A minibinder for a DUF5318 protein, step by step

The surface covered by this binder was a patch of beta strands, rich in tyrosine and other nonpolar side chains, bordered by short helices and by loops carrying both acidic and basic groups. It belongs to a DUF5318 domain-containing protein from Thermocatellispora tengchongensis, and the sequence used may be a single domain. Every structure and binding effect described here was computed, and none was measured.

The target sequence: MDYGLAKRATVRSLRTGRCSHDDVCDAHPYLLRAARYHGEPTERLCPVCERRNVTNVTYVYGDELGRQVGRVKATSDLAEMAREYREFRVYVVEVCQGCGWNHLTVSFVLGNGDPPQET

The starting binder, 93 residues long: MARRRSSGYRIVEVTVTLEYGGKTYTRTFSVLVRVDDDDSEEEVLRKIRREARRAARMWLQAIRAGDLDGFYALMHAIEKNYRFILRAYRRRR

Structure prediction before any mutation:
Amino acid sequence: MDYGLAKRATVRSLRTGRCSHDDVCDAHPYLLRAARYHGEPTERLCPVCERRNVTNVTYVYGDELGRQVGRVKATSDLAEMAREYREFRVYVVEVCQGCGWNHLTVSFVLGNGDPPQET
Amino acid sequence: MARRRSSGYRIVEVTVTLEYGGKTYTRTFSVLVRVDDDDSEEEVLRKIRREARRAARMWLQAIRAGDLDGFYALMHAIEKNYRFILRAYRRRR
């Protein structure tokens, strides 16, 4: 799912005074740490503060993933995981480390589609 | 008498209880559902249950992995997005 329409509507609401900066710049402390130490920089300017680019933080969830669940993944890791695991879901959150803007940008399913292996 | 002109989004809070490792976990999740004008109560309940099941499965995966901090950080961002979707679209249809 692509959340781009919701992002644009949220920014419009801020610009027209229908919500405050505190409503949108409220990144969870653990998300800010993930962005700082494990995030992937982007070329997209933060839509709120307009002073720095947002950072992507990627999480994965799936029944087969074990300890991978809840760990921040690099984009390059996803291709390898898609060959290894039958099915898992990816969540990408953009974060501004400067002002605390955070937005779920996309979620999608990856995997090889193989039937469960009996071993 | 005001009329509903179109379908819209609804946030529903669902309390989920899970058992794992001899412990009981309880959390209230916010889920987003699209309610169409012609949805029956049963159709709305099916949509709510589907979304709650998705959140509960993610939660169980995080419990098994032993890393709930990442899960709660992600859920904060997800559930916040739902509130903005609801706010952004509430009076525009």

The binder met the target with two helices. The first lay against the target's Y61, Y91 and the loop around D63, while the second ran from Y30 across the strands to the helix bearing A6 and T10. A script chose the changes, and each step was compared with the reference, meaning the best design up to that point. All changes were made in the binder.

For the opening step, A62V, the predicted binding verdict was unfavorable. This first-helix alanine had only grazed the target's Y61 and V69. Valine made firmer contact with Y61, but the binder's Q61 lost that tyrosine, and its A65 and A77 lost the target's V69 and V93. The branched side chain probably nudged its neighbors out of place, and the starting design remained the reference.

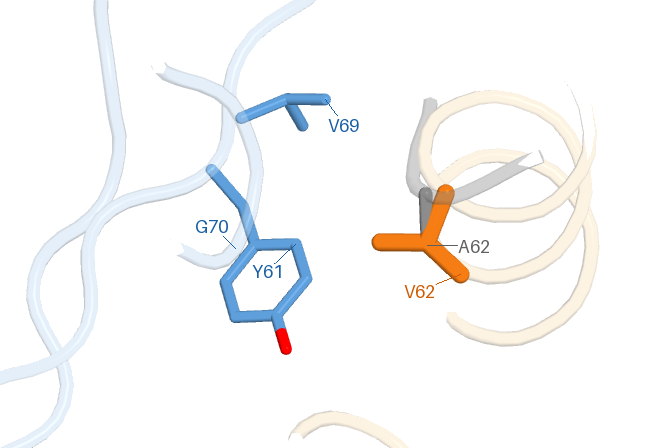
A62V near the target's Y61, V69 and G70, with the old side chain in gray, the new one in orange and target residues in blue. Only one of the repeated predictions is pictured each time, with dashes for its possible hydrogen bonds; a bond that most other predictions lack is treated as absent in the text.

With R54H/M58I/G70L/I85P, predicted binding went down sharply. No reliable bound arrangement emerged, so the new contacts were unknown. The binder's M58 had rested against the target's Y61 and Y91, and its G70 had skimmed Y59 and Y61. Leucine may have crowded that spot, and proline may have disrupted the second helix, but the changes could not be judged separately.

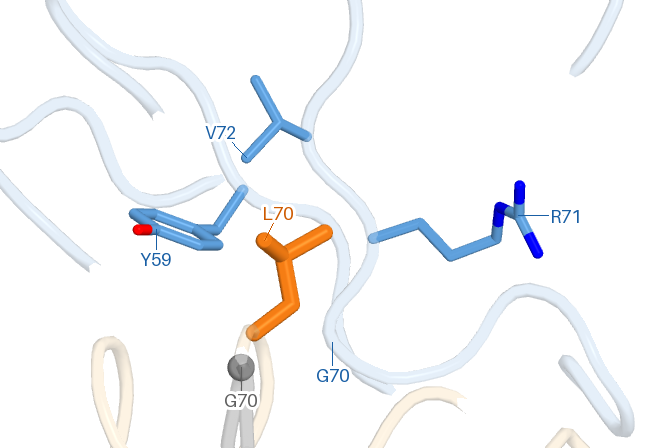
G70L with the target's Y59, G70, R71 and V72.

The F84I form of the binder was predicted to grip the target less tightly. On the second helix, phenylalanine had spanned the target's T10, C19, D23 and V24. The shorter isoleucine reached only A6 and T10, and the binder's Y89 came away from the target's L5. Isoleucine seems to have surrendered the ring's reach while offering too little in return, so the change was dropped.

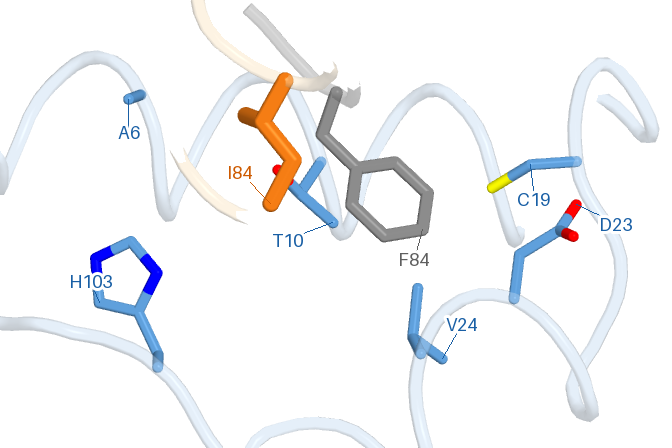
F84I among the target's A6, T10, C19, D23, V24 and H103.

The next step made the changes I78H/K80R/F84E/A88T, and the predicted outcome was a steep decline. The complex could not be modelled with confidence. The binder's I78 had lain against the target's Y91, and its K80 had formed a salt bridge with D26. Glutamate at 84 would put a negative charge near the target's acidic D23, a plausible difficulty, though any of the changes could have contributed.

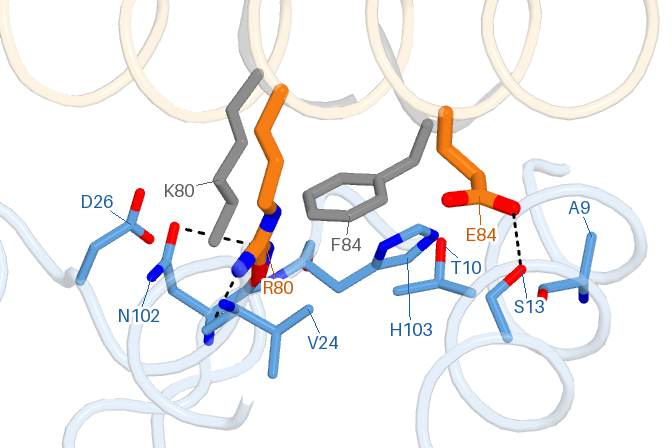
K80R/F84E with target residues including T10, V24, D26 and N102.

Looking at R57H/A62F/H76Q/A88Y, the computed verdict was strongly unfavorable. Again the binder's placement was uncertain. Its R57 had paired with the target's D63, and its H76 had hydrogen bonded to the backbone of D26. Histidine is a poor stand-in for arginine's length and charge, and two alanines became bulky aromatics, so lost bonds and crowding were both possible causes.

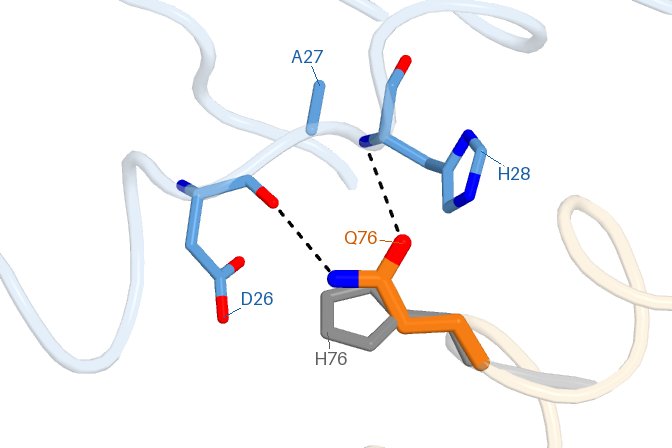
H76Q beside the target's D26, A27 and H28.

With F84R, predicted binding went up. Arginine kept the contact with the target's T10, gave up C19, D23 and V24, and instead lay against W101 while hydrogen bonding to H103 and the backbone of N102. The binder's K80 traded its backbone bonds with V24 and N102 for one with D23. Arginine's long stem and polar tip apparently suited a site offering both an aromatic ring and hydrogen bond partners. This design became the reference.

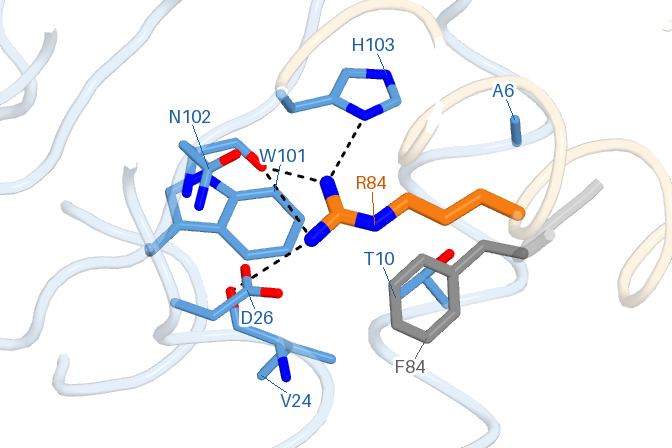
F84R with target residues including T10, W101, N102 and H103.

The R54I form was expected to hold the target less tightly. In the first helix, R54 had sat close to the target's R89, positive beside positive. Isoleucine removed that pairing and touched R89 directly, and the binder's Y9 gained contact with the target's M1. These contacts did not explain the decline, and R54 stayed in the reference.

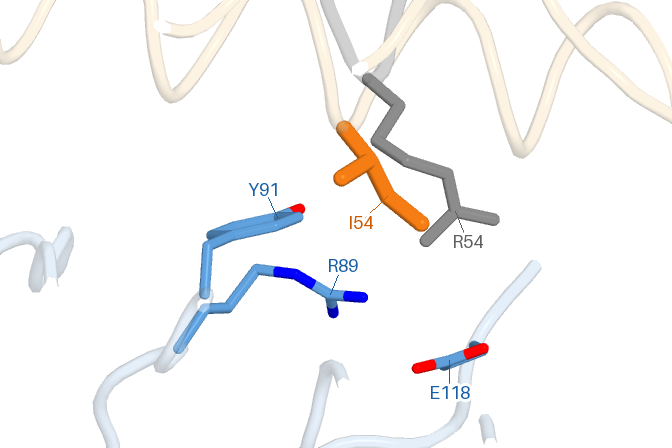
R54I near the target's R89, Y91 and E118.

Then came A62L, and the predicted result was a large decline. Where alanine had brushed the target's Y61 and V69, leucine found no consistent partner. The neighboring binder residue Q61 also lost its hydrogen bonds to the target's D63 and the backbone of G62. As with valine, extra bulk here seemed to disturb the way the first helix sat.

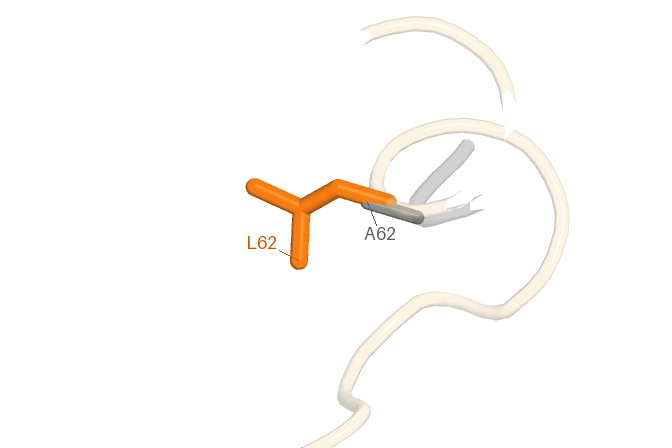
A62L, with the old binder laid onto the new pose and no target residue close enough to be drawn.

For R57V/D67E/F71L/A73M, the modelled verdict was heavily unfavorable. No dependable complex was found. Valine could not keep the salt bridge with the target's D63. The set also removed the binder's F71 ring from beside the target's Y61 and enlarged A73, which had nestled against Y30 and L31. Which of these mattered most remained open.

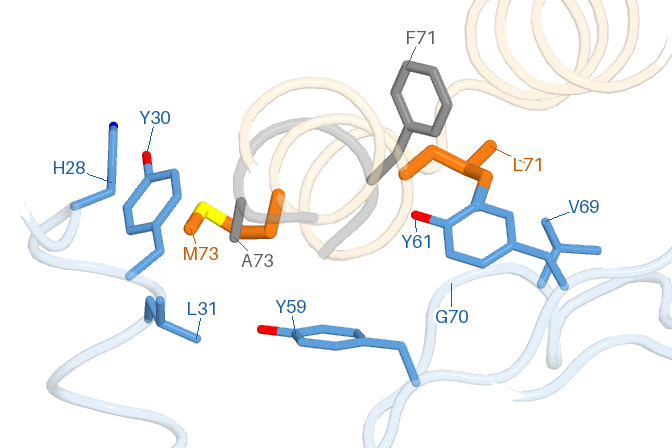
A73M/F71L with target residues including Y30, L31, Y59 and Y61.

Under R57S/Q61H/A73R/A77G, predicted binding fell a long way. The pose was too uncertain to yield new contacts. Both binder residues bonded to the target's D63 were replaced, a long charged side chain took the place of A73, and glycine removed the methyl group that had touched the target's V93. Glycine also tends to loosen helices, which added another possible cause.

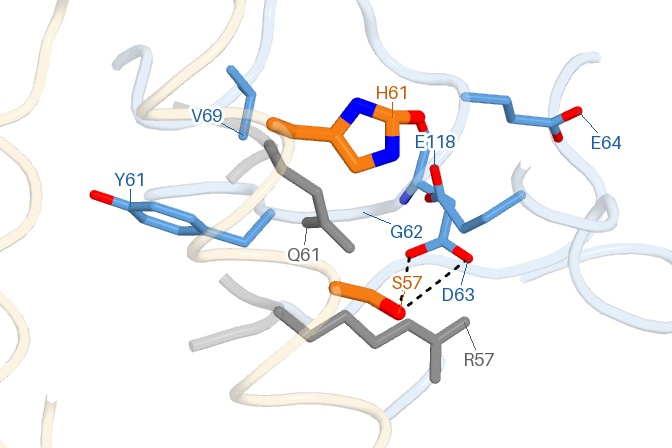
Q61H/R57S with target residues including Y61, G62, D63 and V69.

The D67R form was predicted to grip more tightly. In the loop between the binder's helices, aspartate had hardly reached the target. Arginine lay along the target's G70 and R71 and hydrogen bonded to the backbone of the target's R67 and V69. Its length and its ability to donate bonds to backbone oxygens probably outweighed the positive charge of R71 nearby. D67R joined F84R in the reference.

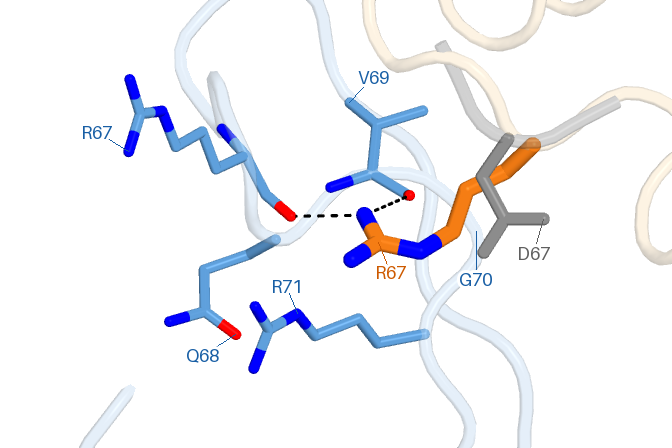
D67R beside the target's R67, Q68, V69, G70 and R71.

The following change was A77T, and predicted binding was essentially unchanged. Alanine, in the second helix, had touched the target's V93. Threonine kept that contact, reached H103 and L104, and hydrogen bonded to N102, while the binder's N81 gained bonds to H103 and L104 but left Y3. New polar bonds may only have repaid the cost of shedding water, and alanine was retained.

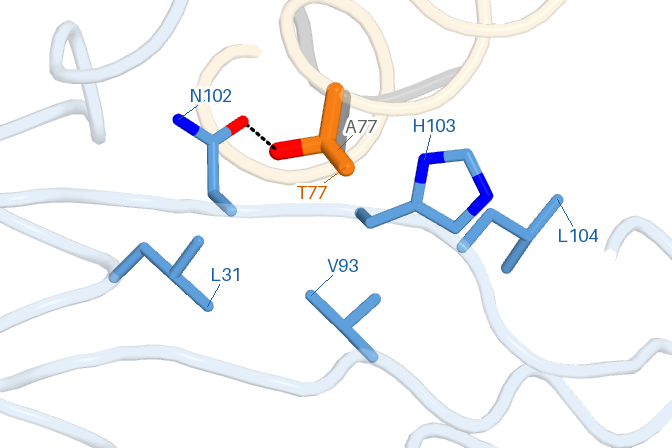
A77T among the target's L31, V93, N102, H103 and L104.

On A77I, the computed binding verdict was unfavorable. Isoleucine still met the target's V93, but the binder's A73 lost Y30 and L31, and its H76 lost the bond to the backbone of D26. Gains elsewhere did not compensate. The site appeared to have room for threonine, whereas the larger isoleucine probably lifted this stretch of helix.

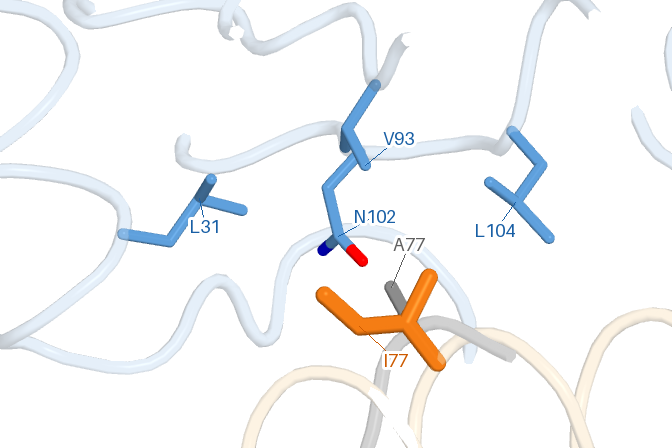
A77I with the target's L31, V93, N102 and L104.

With N81T, predicted binding stayed about where it was. In the reference, this second-helix asparagine touched the target's Y3 and L104. Threonine kept both, added H103 and hydrogen bonded to the backbone of L104. Its methyl and hydroxyl groups looked suited to these mixed surroundings, but brought no clear benefit alone, and the reference stood.

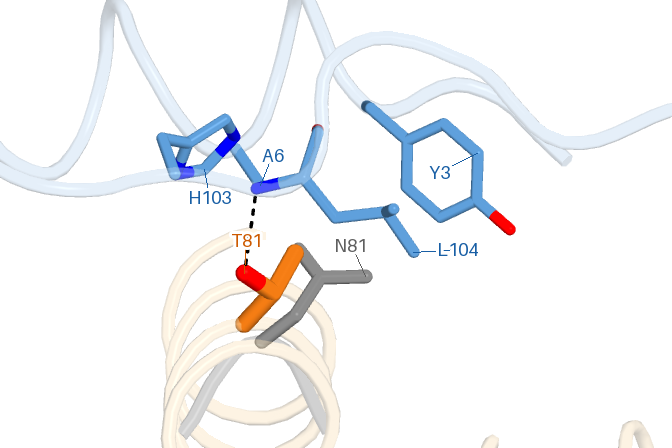
N81T near the target's Y3, A6, H103 and L104.

The R54I/I78V/N81T/I85M form was predicted to hold the target more tightly. Isoleucine at 54 again touched the target's R89, and threonine at 81 again bonded to the backbone of L104. Valine at 78 kept Y91 and added L104, while methionine at 85 kept Y3 and added A6. The binder's Y82 also came against the target's Y3, suggesting a better seating of the second helix.

On its own, R54I had lowered predicted binding in an earlier reference, and N81T had been neutral. The gain therefore could not be assigned to any single change, and the whole set was carried forward.

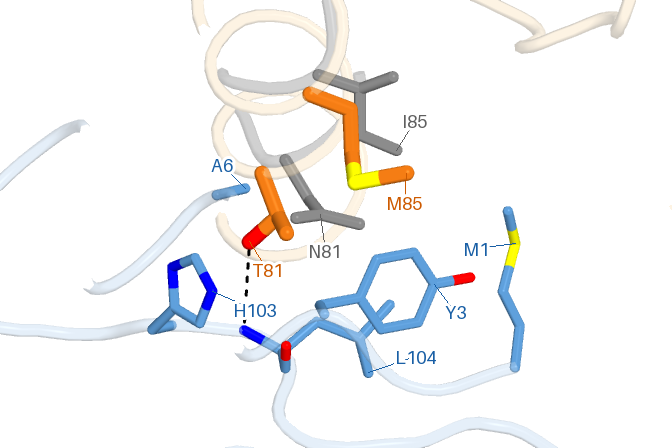
N81T/I85M with the target's M1, Y3, A6, H103 and L104.

Position 85 was then changed by M85V, and the predicted outcome was no real change. Valine touched the target's Y3 and A6 just as methionine had, and the binder's R50 no longer sat near the target's R89. A smaller nonpolar side chain seemed sufficient here, but without an improvement, methionine stayed.

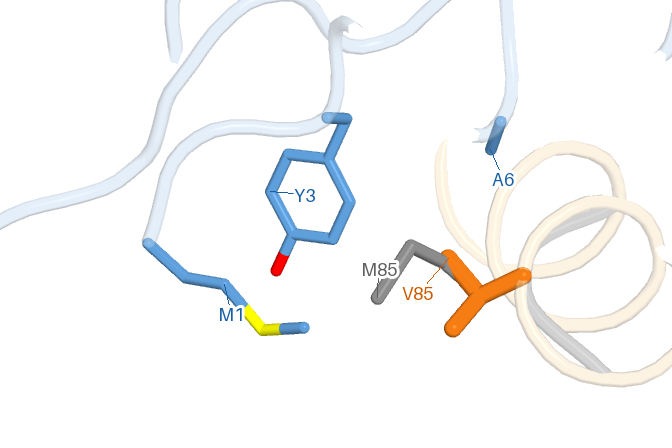
M85V near the target's M1, Y3 and A6.

The best design overall carried R54I/D67R/I78V/N81T/F84R/I85M. It was predicted to bind far better than the start, and its interface was modelled with confidence.

The final sequence: MARRRSSGYRIVEVTVTLEYGGKTYTRTFSVLVRVDDDDSEEEVLRKIRREARIAARMWLQAIRAGRLDGFYALMHAVEKTYRRMLRAYRRRR

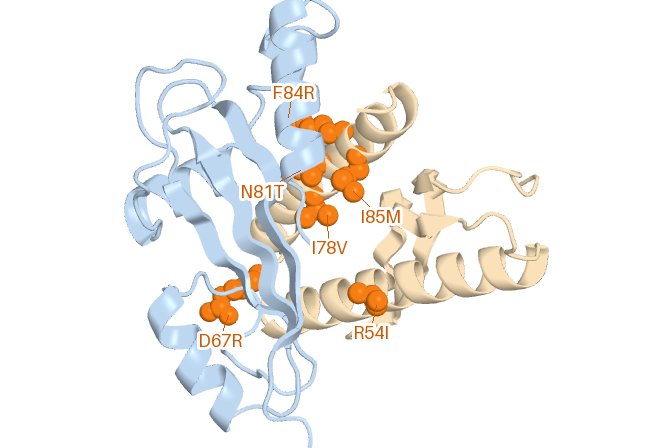
The final complex, with the target in pale blue, the binder in pale orange and the side chains that differ from the start as orange spheres.

The predictions favored a nonpolar center flanked by long side chains that donate hydrogen bonds. Binder positions 58, 71, 74 and 78 covered the target's Y59, Y61 and Y91. The clearest individual gains came from arginine at 84, reaching the target's W101, N102 and H103, and at 67, reaching the loop backbone around V69. The binder's R57 and Q61 held the target's D63, and its H76 and K80 held D26, though these were only ever changed in groups. Threonine at 81 and methionine or valine at 85 fitted beside the target's Y3.

The predictions also favored staying small, with alanine at binder position 62 and alanine or threonine at 77. They argued against valine or leucine at 62, isoleucine at 77 or 84, and, less conclusively, sets of changes that removed the partners of the target's D63 or put proline or glycine into the second helix. Nearby like charges were tolerated, and neither removing one nor adding contacts was enough to ensure better predicted binding.